User: A tryptophan sits on a strand at the binding site of my target, a bacterial GGDEF domain-containing protein.

Target: MSFVRAGESPDVRLSSRGGAWIVDTVVFRPLVEMEIHKAQRLRYSVSLLCIATNGRAHEMHQDAAASLLAERITPLLRSTDALAHWERSTLALLLVDAEVMNLPSIVDRLTTRLEILRWSAGGACYPKTTAHPEELFHQAQDLMMQAEKDGGNRLYLPS

Starting minibinder: MATLTYRVNGVEVRYRIHSIRRVRIAGRDFAAVDYDREVRGRVTFVRKIMTLERAEELRRALA

Predicted starting complex, target first:
Amino acid sequence: MSFVRAGESPDVRLSSRGGAWIVDTVVFRPLVEMEIHKAQRLRYSVSLLCIATNGRAHEMHQDAAASLLAERITPLLRSTDALAHWERSTLALLLVDAEVMNLPSIVDRLTTRLEILRWSAGGACYPKTTAHPEELFHQAQDLMMQAEKDGGNRLYLPS
Amino acid sequence: MATLTYRVNGVEVRYRIHSIRRVRIAGRDFAAVDYDREVRGRVTFVRKIMTLERAEELRRALA
């Protein structure tokens, strides 16, 4: 069974088929809050993934490396999703209408398609893993850090 | 049609800006920017949300 894209039968303009939004870090938290507020009213889930890439595969030093990675990720996500990046090659992904059980396949797709050799990820899901929007980011971030401490290349989710 | 070109690690990167629009998120105004990014012949459509201040800097760079 295939996905039906949102009312698109355009014969050509691939530009309307863009993926997730890339947002400045100052935008990300308000966006998460707004999305959770909508999810609460409309009764769907919102997941957050924090991903650190901690390998120096081929000297992708700078800032620019995180920005380029973000642009490679967006086409692999839905247009309702968003992502931001931080110093130290950390990405935060806001995944609309994604359940905690969906997160492993999403991470697998991203890390495989982008050939990311060293990564660590943590996930959280409103409301299933926490009912408090403020805790969503901390939960995902803490799990990402624990995954890294345990040797990386793994996704940790709340139990 | 506004285009910005520069190099990242010796690779040419071109941005073609389609639009810059005001959007409101959680009671605050930001700018939504749609653009194409071309690197080594591959074109990717990107949608980005930034502060109004950064969007003004972008507008000036395109002038």

How do the two meet?

Model: The binder's fourth strand pairs with the target strand carrying Trp21 and Ile22, while other side chains reach nearby helices and loops. All structures and binding verdicts here are computed, not measured.

User: What does mutating the binder with A32S/K48W do?

Model: The mutant ranks far lower, and no reliable pose emerges. Binder Ala32 originally rests against target Trp21, and Lys48 against target Ile22. A polar hydroxyl or a bulky ring may fit poorly there, but either could be responsible.

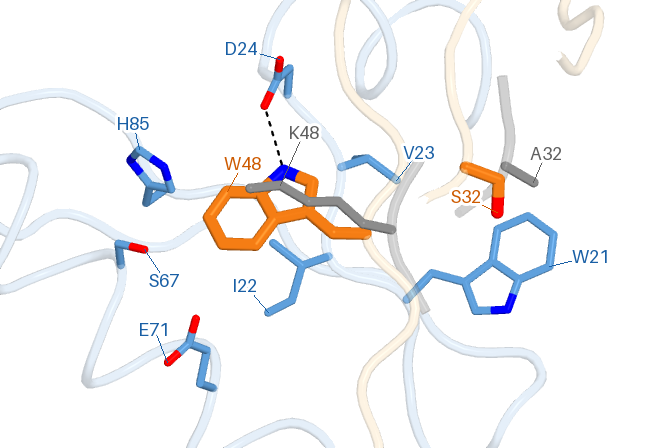
A32S/K48W near target Trp21 and Ile22, with old side chains gray, new ones orange and target residues blue. In every panel, a dashed line is a polar contact in that particular model; the text follows the consensus of the predictions, so the two can differ.

User: And A2G/I25V?

Model: This is predicted to improve binding and becomes the best design so far. Binder position 2 makes no consistent contact either way. The shorter Val25 keeps target Pro30 and Leu31 and trades Met34 for Val27, perhaps sitting more comfortably on that hydrophobic helix.

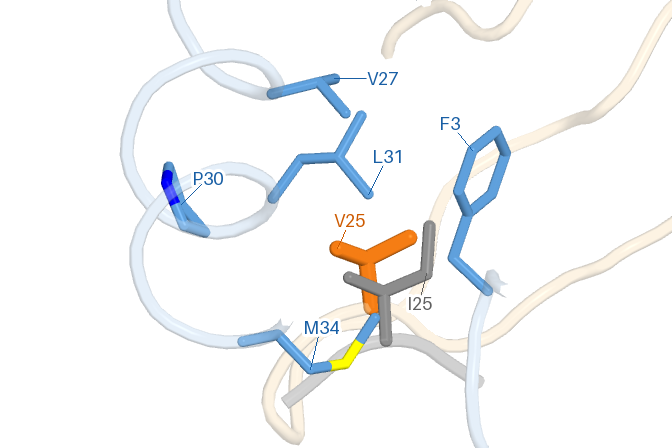
I25V beside target Val27, Pro30, Leu31 and Met34.

User: Building on that, what about R47F/I49P?

Model: It is predicted to be very damaging, leaving no trustworthy pose. Both original residues touch target Trp21 and form backbone hydrogen bonds with its strand. Proline lacks the amide hydrogen for such pairing, and phenylalanine cannot reproduce Arg47's side-chain bonds to the backbone of target Gly19 and Ser79.

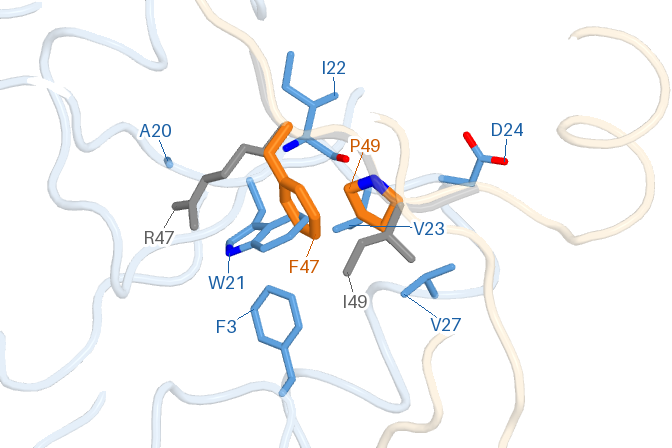
R47F/I49P laid onto the earlier pose, near target Trp21, Ile22 and Asp24.

User: How does R21Q/R47L fare?

Model: Far lower in rank, with the pose uncertain. Binder Arg21 only grazes target Trp21, so suspicion falls on position 47, where leucine offers packing but no side-chain hydrogen bonds.

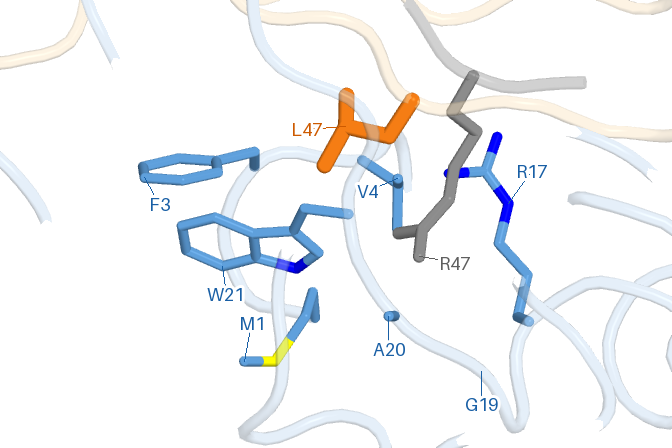
R47L near target Gly19 and Trp21.

User: T44V/R47V?

Model: The mutant is predicted to bind far worse and has no dependable pose. Binder Thr44 lies against target Pro75, a contact the similarly shaped valine could plausibly keep. Losing Arg47's reach to the target's loops seems the likelier cause.

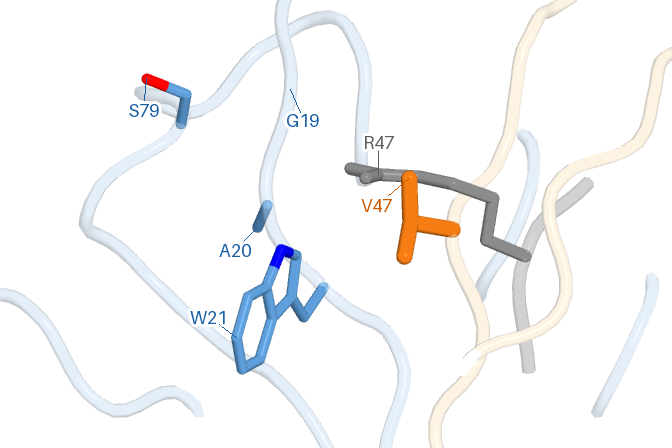
R47V near target Gly19, Trp21 and Ser79.

User: What happens with A26V/Y35K?

Model: It ranks lower. Binder Val26 adds target Met34 to its Pro30 contact, and Lys35 replaces tyrosine's hydrogen bond and packing on target Glu71 with a salt bridge. Binder Tyr15 also reaches Glu71, but Val25 and Val46 lose hydrophobic contacts, which may outweigh the gains.

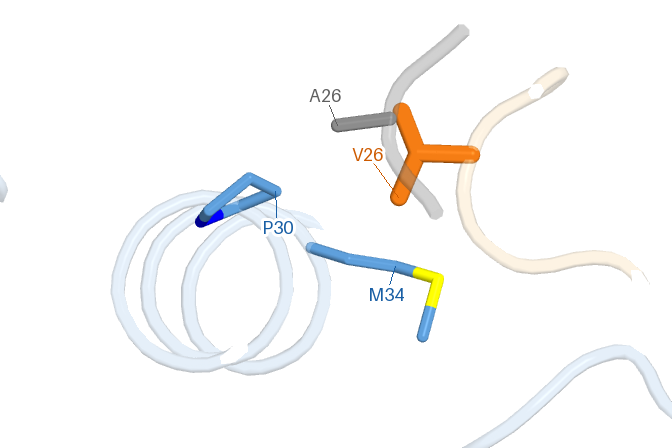
A26V beside target Pro30 and Met34.

User: And K48F/I49Q?

Model: The pair is expected to hurt greatly, and the binder cannot be placed with confidence. Its Ile49 normally nestles among target Phe3, Trp21, Val23 and Val27, an oily setting for glutamine. An aromatic ring replacing Lys48 beside target Ile22 may also contribute.

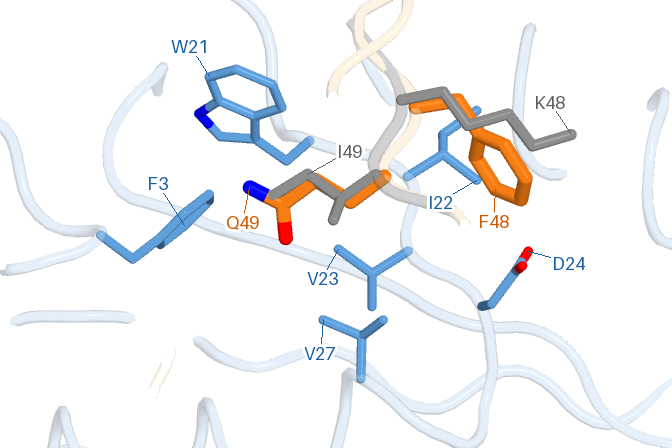
K48F/I49Q laid onto the earlier pose, near target Trp21, Ile22 and Val23.

User: What about L4F/I49V?

Model: This is predicted to impair binding. Binder Val49 keeps isoleucine's partners and backbone bonds, and position 4 has no lasting target contact before or after. The contacts leave the drop unexplained.

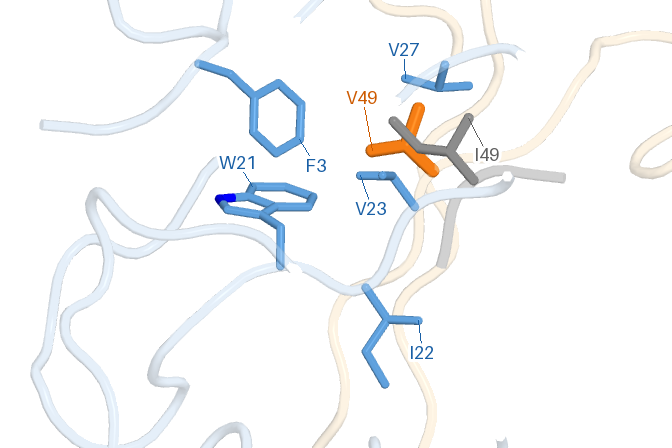
I49V among target Phe3, Trp21, Val23 and Val27.

User: How about D34E/R37S?

Model: It ranks far higher and becomes the best design so far. Binder Asp34 has no stable partner, whereas the longer Glu34 hydrogen-bonds to the backbone of target Ser15. Ser37 gives up arginine's salt bridge with target Glu71 and packing on Leu68, but hydrogen-bonds to Glu71.

The smaller side chain may let the sheet settle closer: binder Val8, Val13 and Val23 gain target Ala64, Leu68 and Val4, respectively, although Val25 leaves Pro30 and Leu31. Neither mutation can be credited alone.

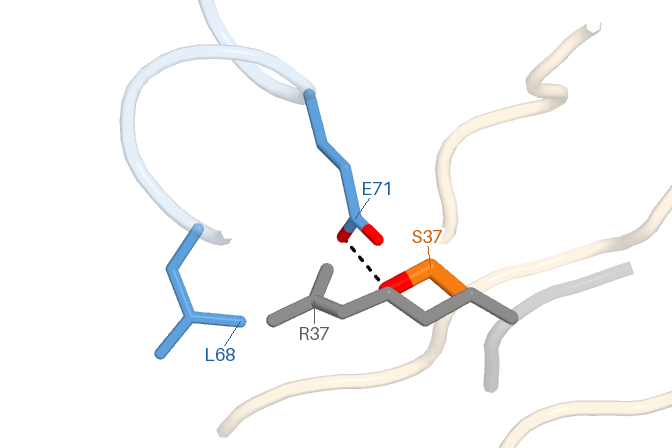
R37S beside target Leu68 and Glu71.

User: From there, V39L/R54K?

Model: The ranking is about unchanged, so the pair is not kept. Binder position 39 just brushes target Leu68 either way, and Lys54 preserves the salt bridge with target Asp24, suggesting either positive side chain serves.

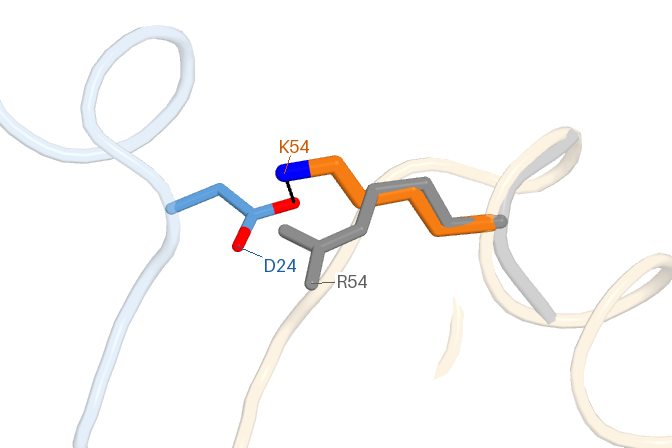
R54K beside target Asp24.

User: And F45I/R47D?

Model: This mutant is predicted to bind much worse. Binder Ile45 still touches target Arg17, and Asp47 retains Trp21 packing and strand pairing. However, arginine's bonds to the backbone of target Ser15 and Gly19 disappear, plausibly because aspartate is short and cannot donate them. The pose shifts, and binder Val23 loses target Val4, Arg5 and Leu14.

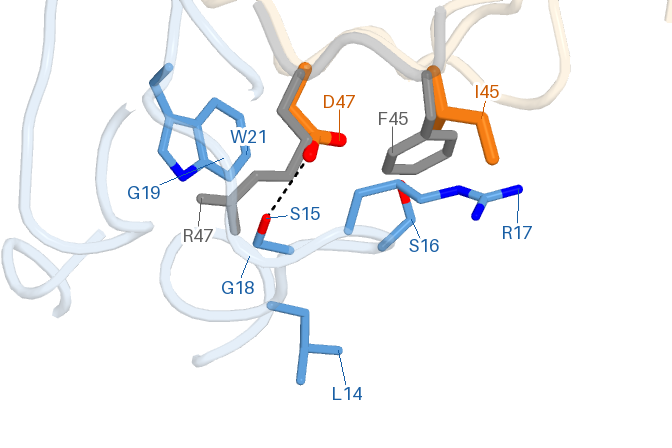
F45I/R47D near target Ser15, Arg17, Gly19 and Trp21.

User: What does V8E/R21L do?

Model: It is predicted to be tolerated, without an advantage worth keeping. Binder Leu21 touches target Val12 and Leu14 as arginine does, so charge seems dispensable there. Glu8 only skims the helix where valine meets target Ala64 and Leu68, and binder Arg47 loses its Ser15 bond, with little net effect.

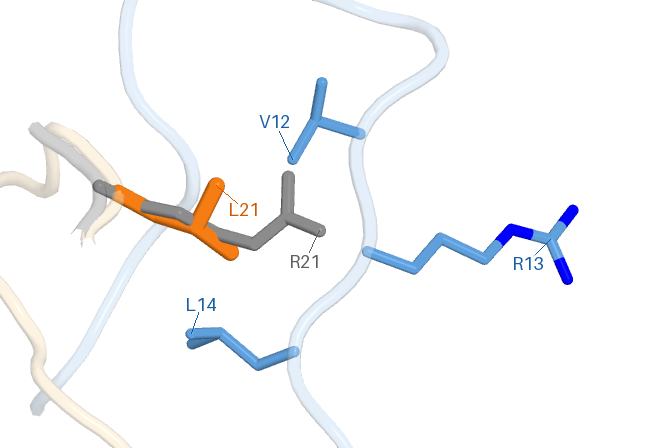
R21L beside target Val12 and Leu14.

User: V25I/F45Q?

Model: It ranks lower. Binder Ile25 moves from target Val4 to Leu31 and Met34, while Gln45 scarcely reaches target Arg17, where the phenyl ring lies. Binder Val23 also loses its loop contacts, so a looser grip on the target's N-terminal region may explain the result.

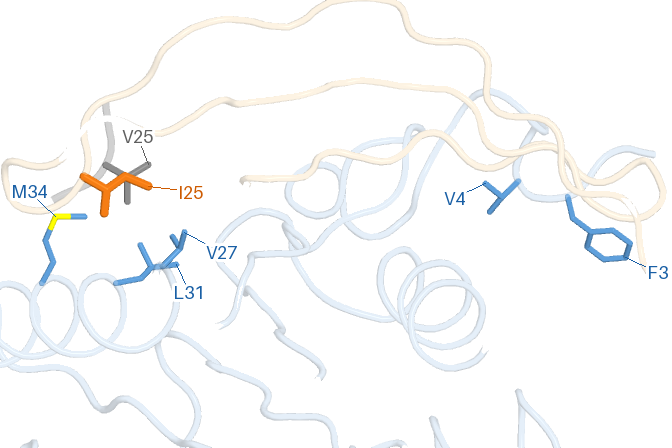
V25I near target Val4, Leu31 and Met34.

User: What about F30L/I49K?

Model: The pair is predicted to impair binding severely. Binder Leu30 still meets target Val27. Lys49 keeps strand pairing and Trp21 but loses target Val4, Val23 and Val27, perhaps because its charge suits them poorly. The pose moves, and binder Val23 loses its loop contacts.

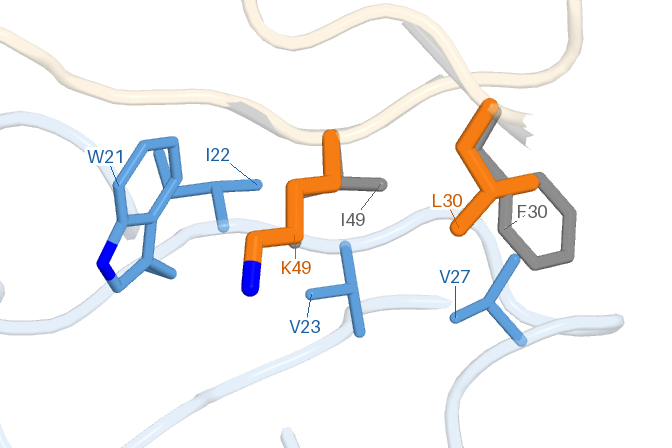
F30L/I49K near target Trp21, Val23 and Val27, with the old binder laid onto the new pose.

User: And F30I/E34H?

Model: This is expected to hurt. Binder Ile30 retains target Val27, but His34 lies against target Trp21 instead of bonding to Ser15. Binder Arg24 also loses its backbone bond with target Arg5, suggesting that Glu34 helps hold the loop in place.

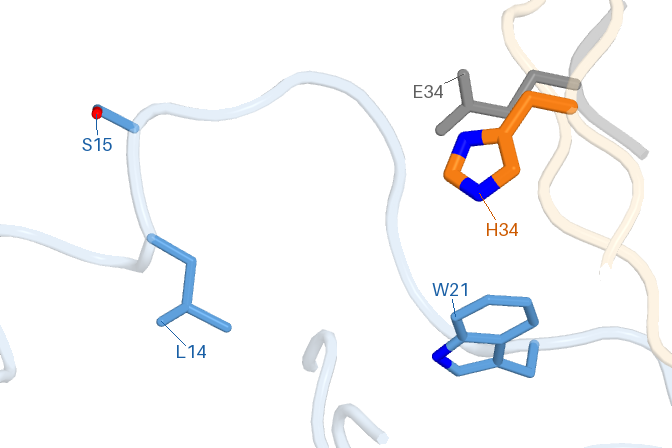
E34H near target Ser15 and Trp21.

User: How does K48R/I49K fare?

Model: It ranks about level and is not adopted. Binder Lys49 keeps target Trp21 and Val23 but loses Val4 and Val27, and binder Val23 again loses its loop contacts. Arg48 stays on target Ile22 while adding a hydrogen bond to Ser67 and a salt bridge with Glu71. These may compensate, so lysine at 49 is not always costly.

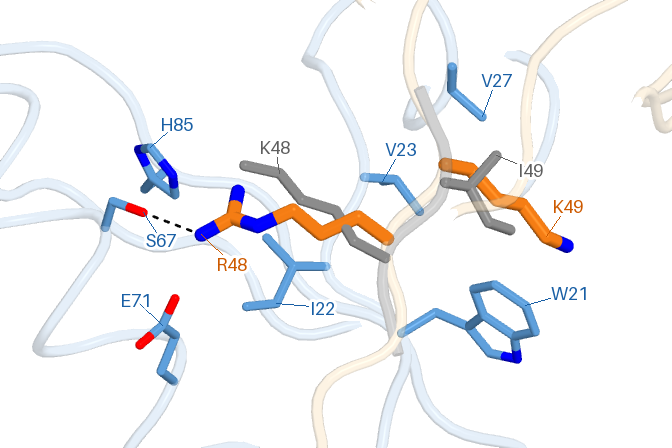
K48R/I49K near target Trp21, Ile22, Ser67 and Glu71.

User: Which design is best overall?

Model: The one carrying A2G/I25V/D34E/R37S, which ranks far above the start and has a confidently predicted interface.

Final sequence: MGTLTYRVNGVEVRYRIHSIRRVRVAGRDFAAVEYDSEVRGRVTFVRKIMTLERAEELRRALA

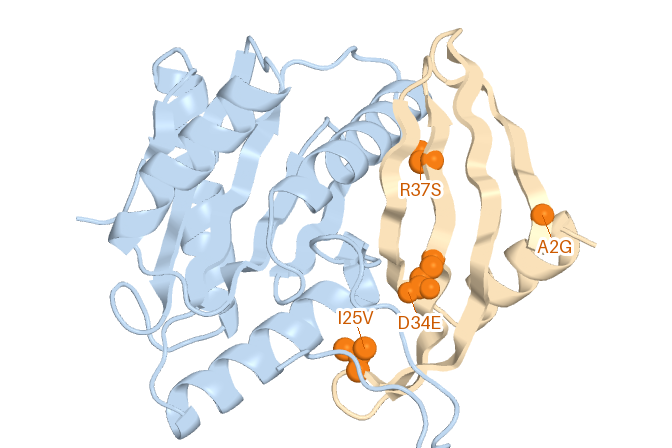
The final complex, with the target pale blue, the binder pale orange and side chains differing from the start as orange spheres.

User: What does this target want from a binder?

Model: The predictions favor a strand paired with target Ile22 and Asp24 through binder positions 47 and 49. Arginine suits 47, lying on Trp21 and bonding to the neighboring loop; every mutant replacing it ranks far lower, though each carries a second mutation. Isoleucine suits the hydrophobic patch at 49, and lysine or arginine fits 48.

Around that core, they favor glutamate at 34 for target Ser15 together with serine at 37 for Glu71, valines at 23 and 25 against the N-terminal loop, phenylalanine at 45 on Arg17, and a positive charge at 54 for Asp24. The paired results argue against aromatics at 48, proline or uncompensated polar residues at 49, and changes that loosen the hold on the target's loop.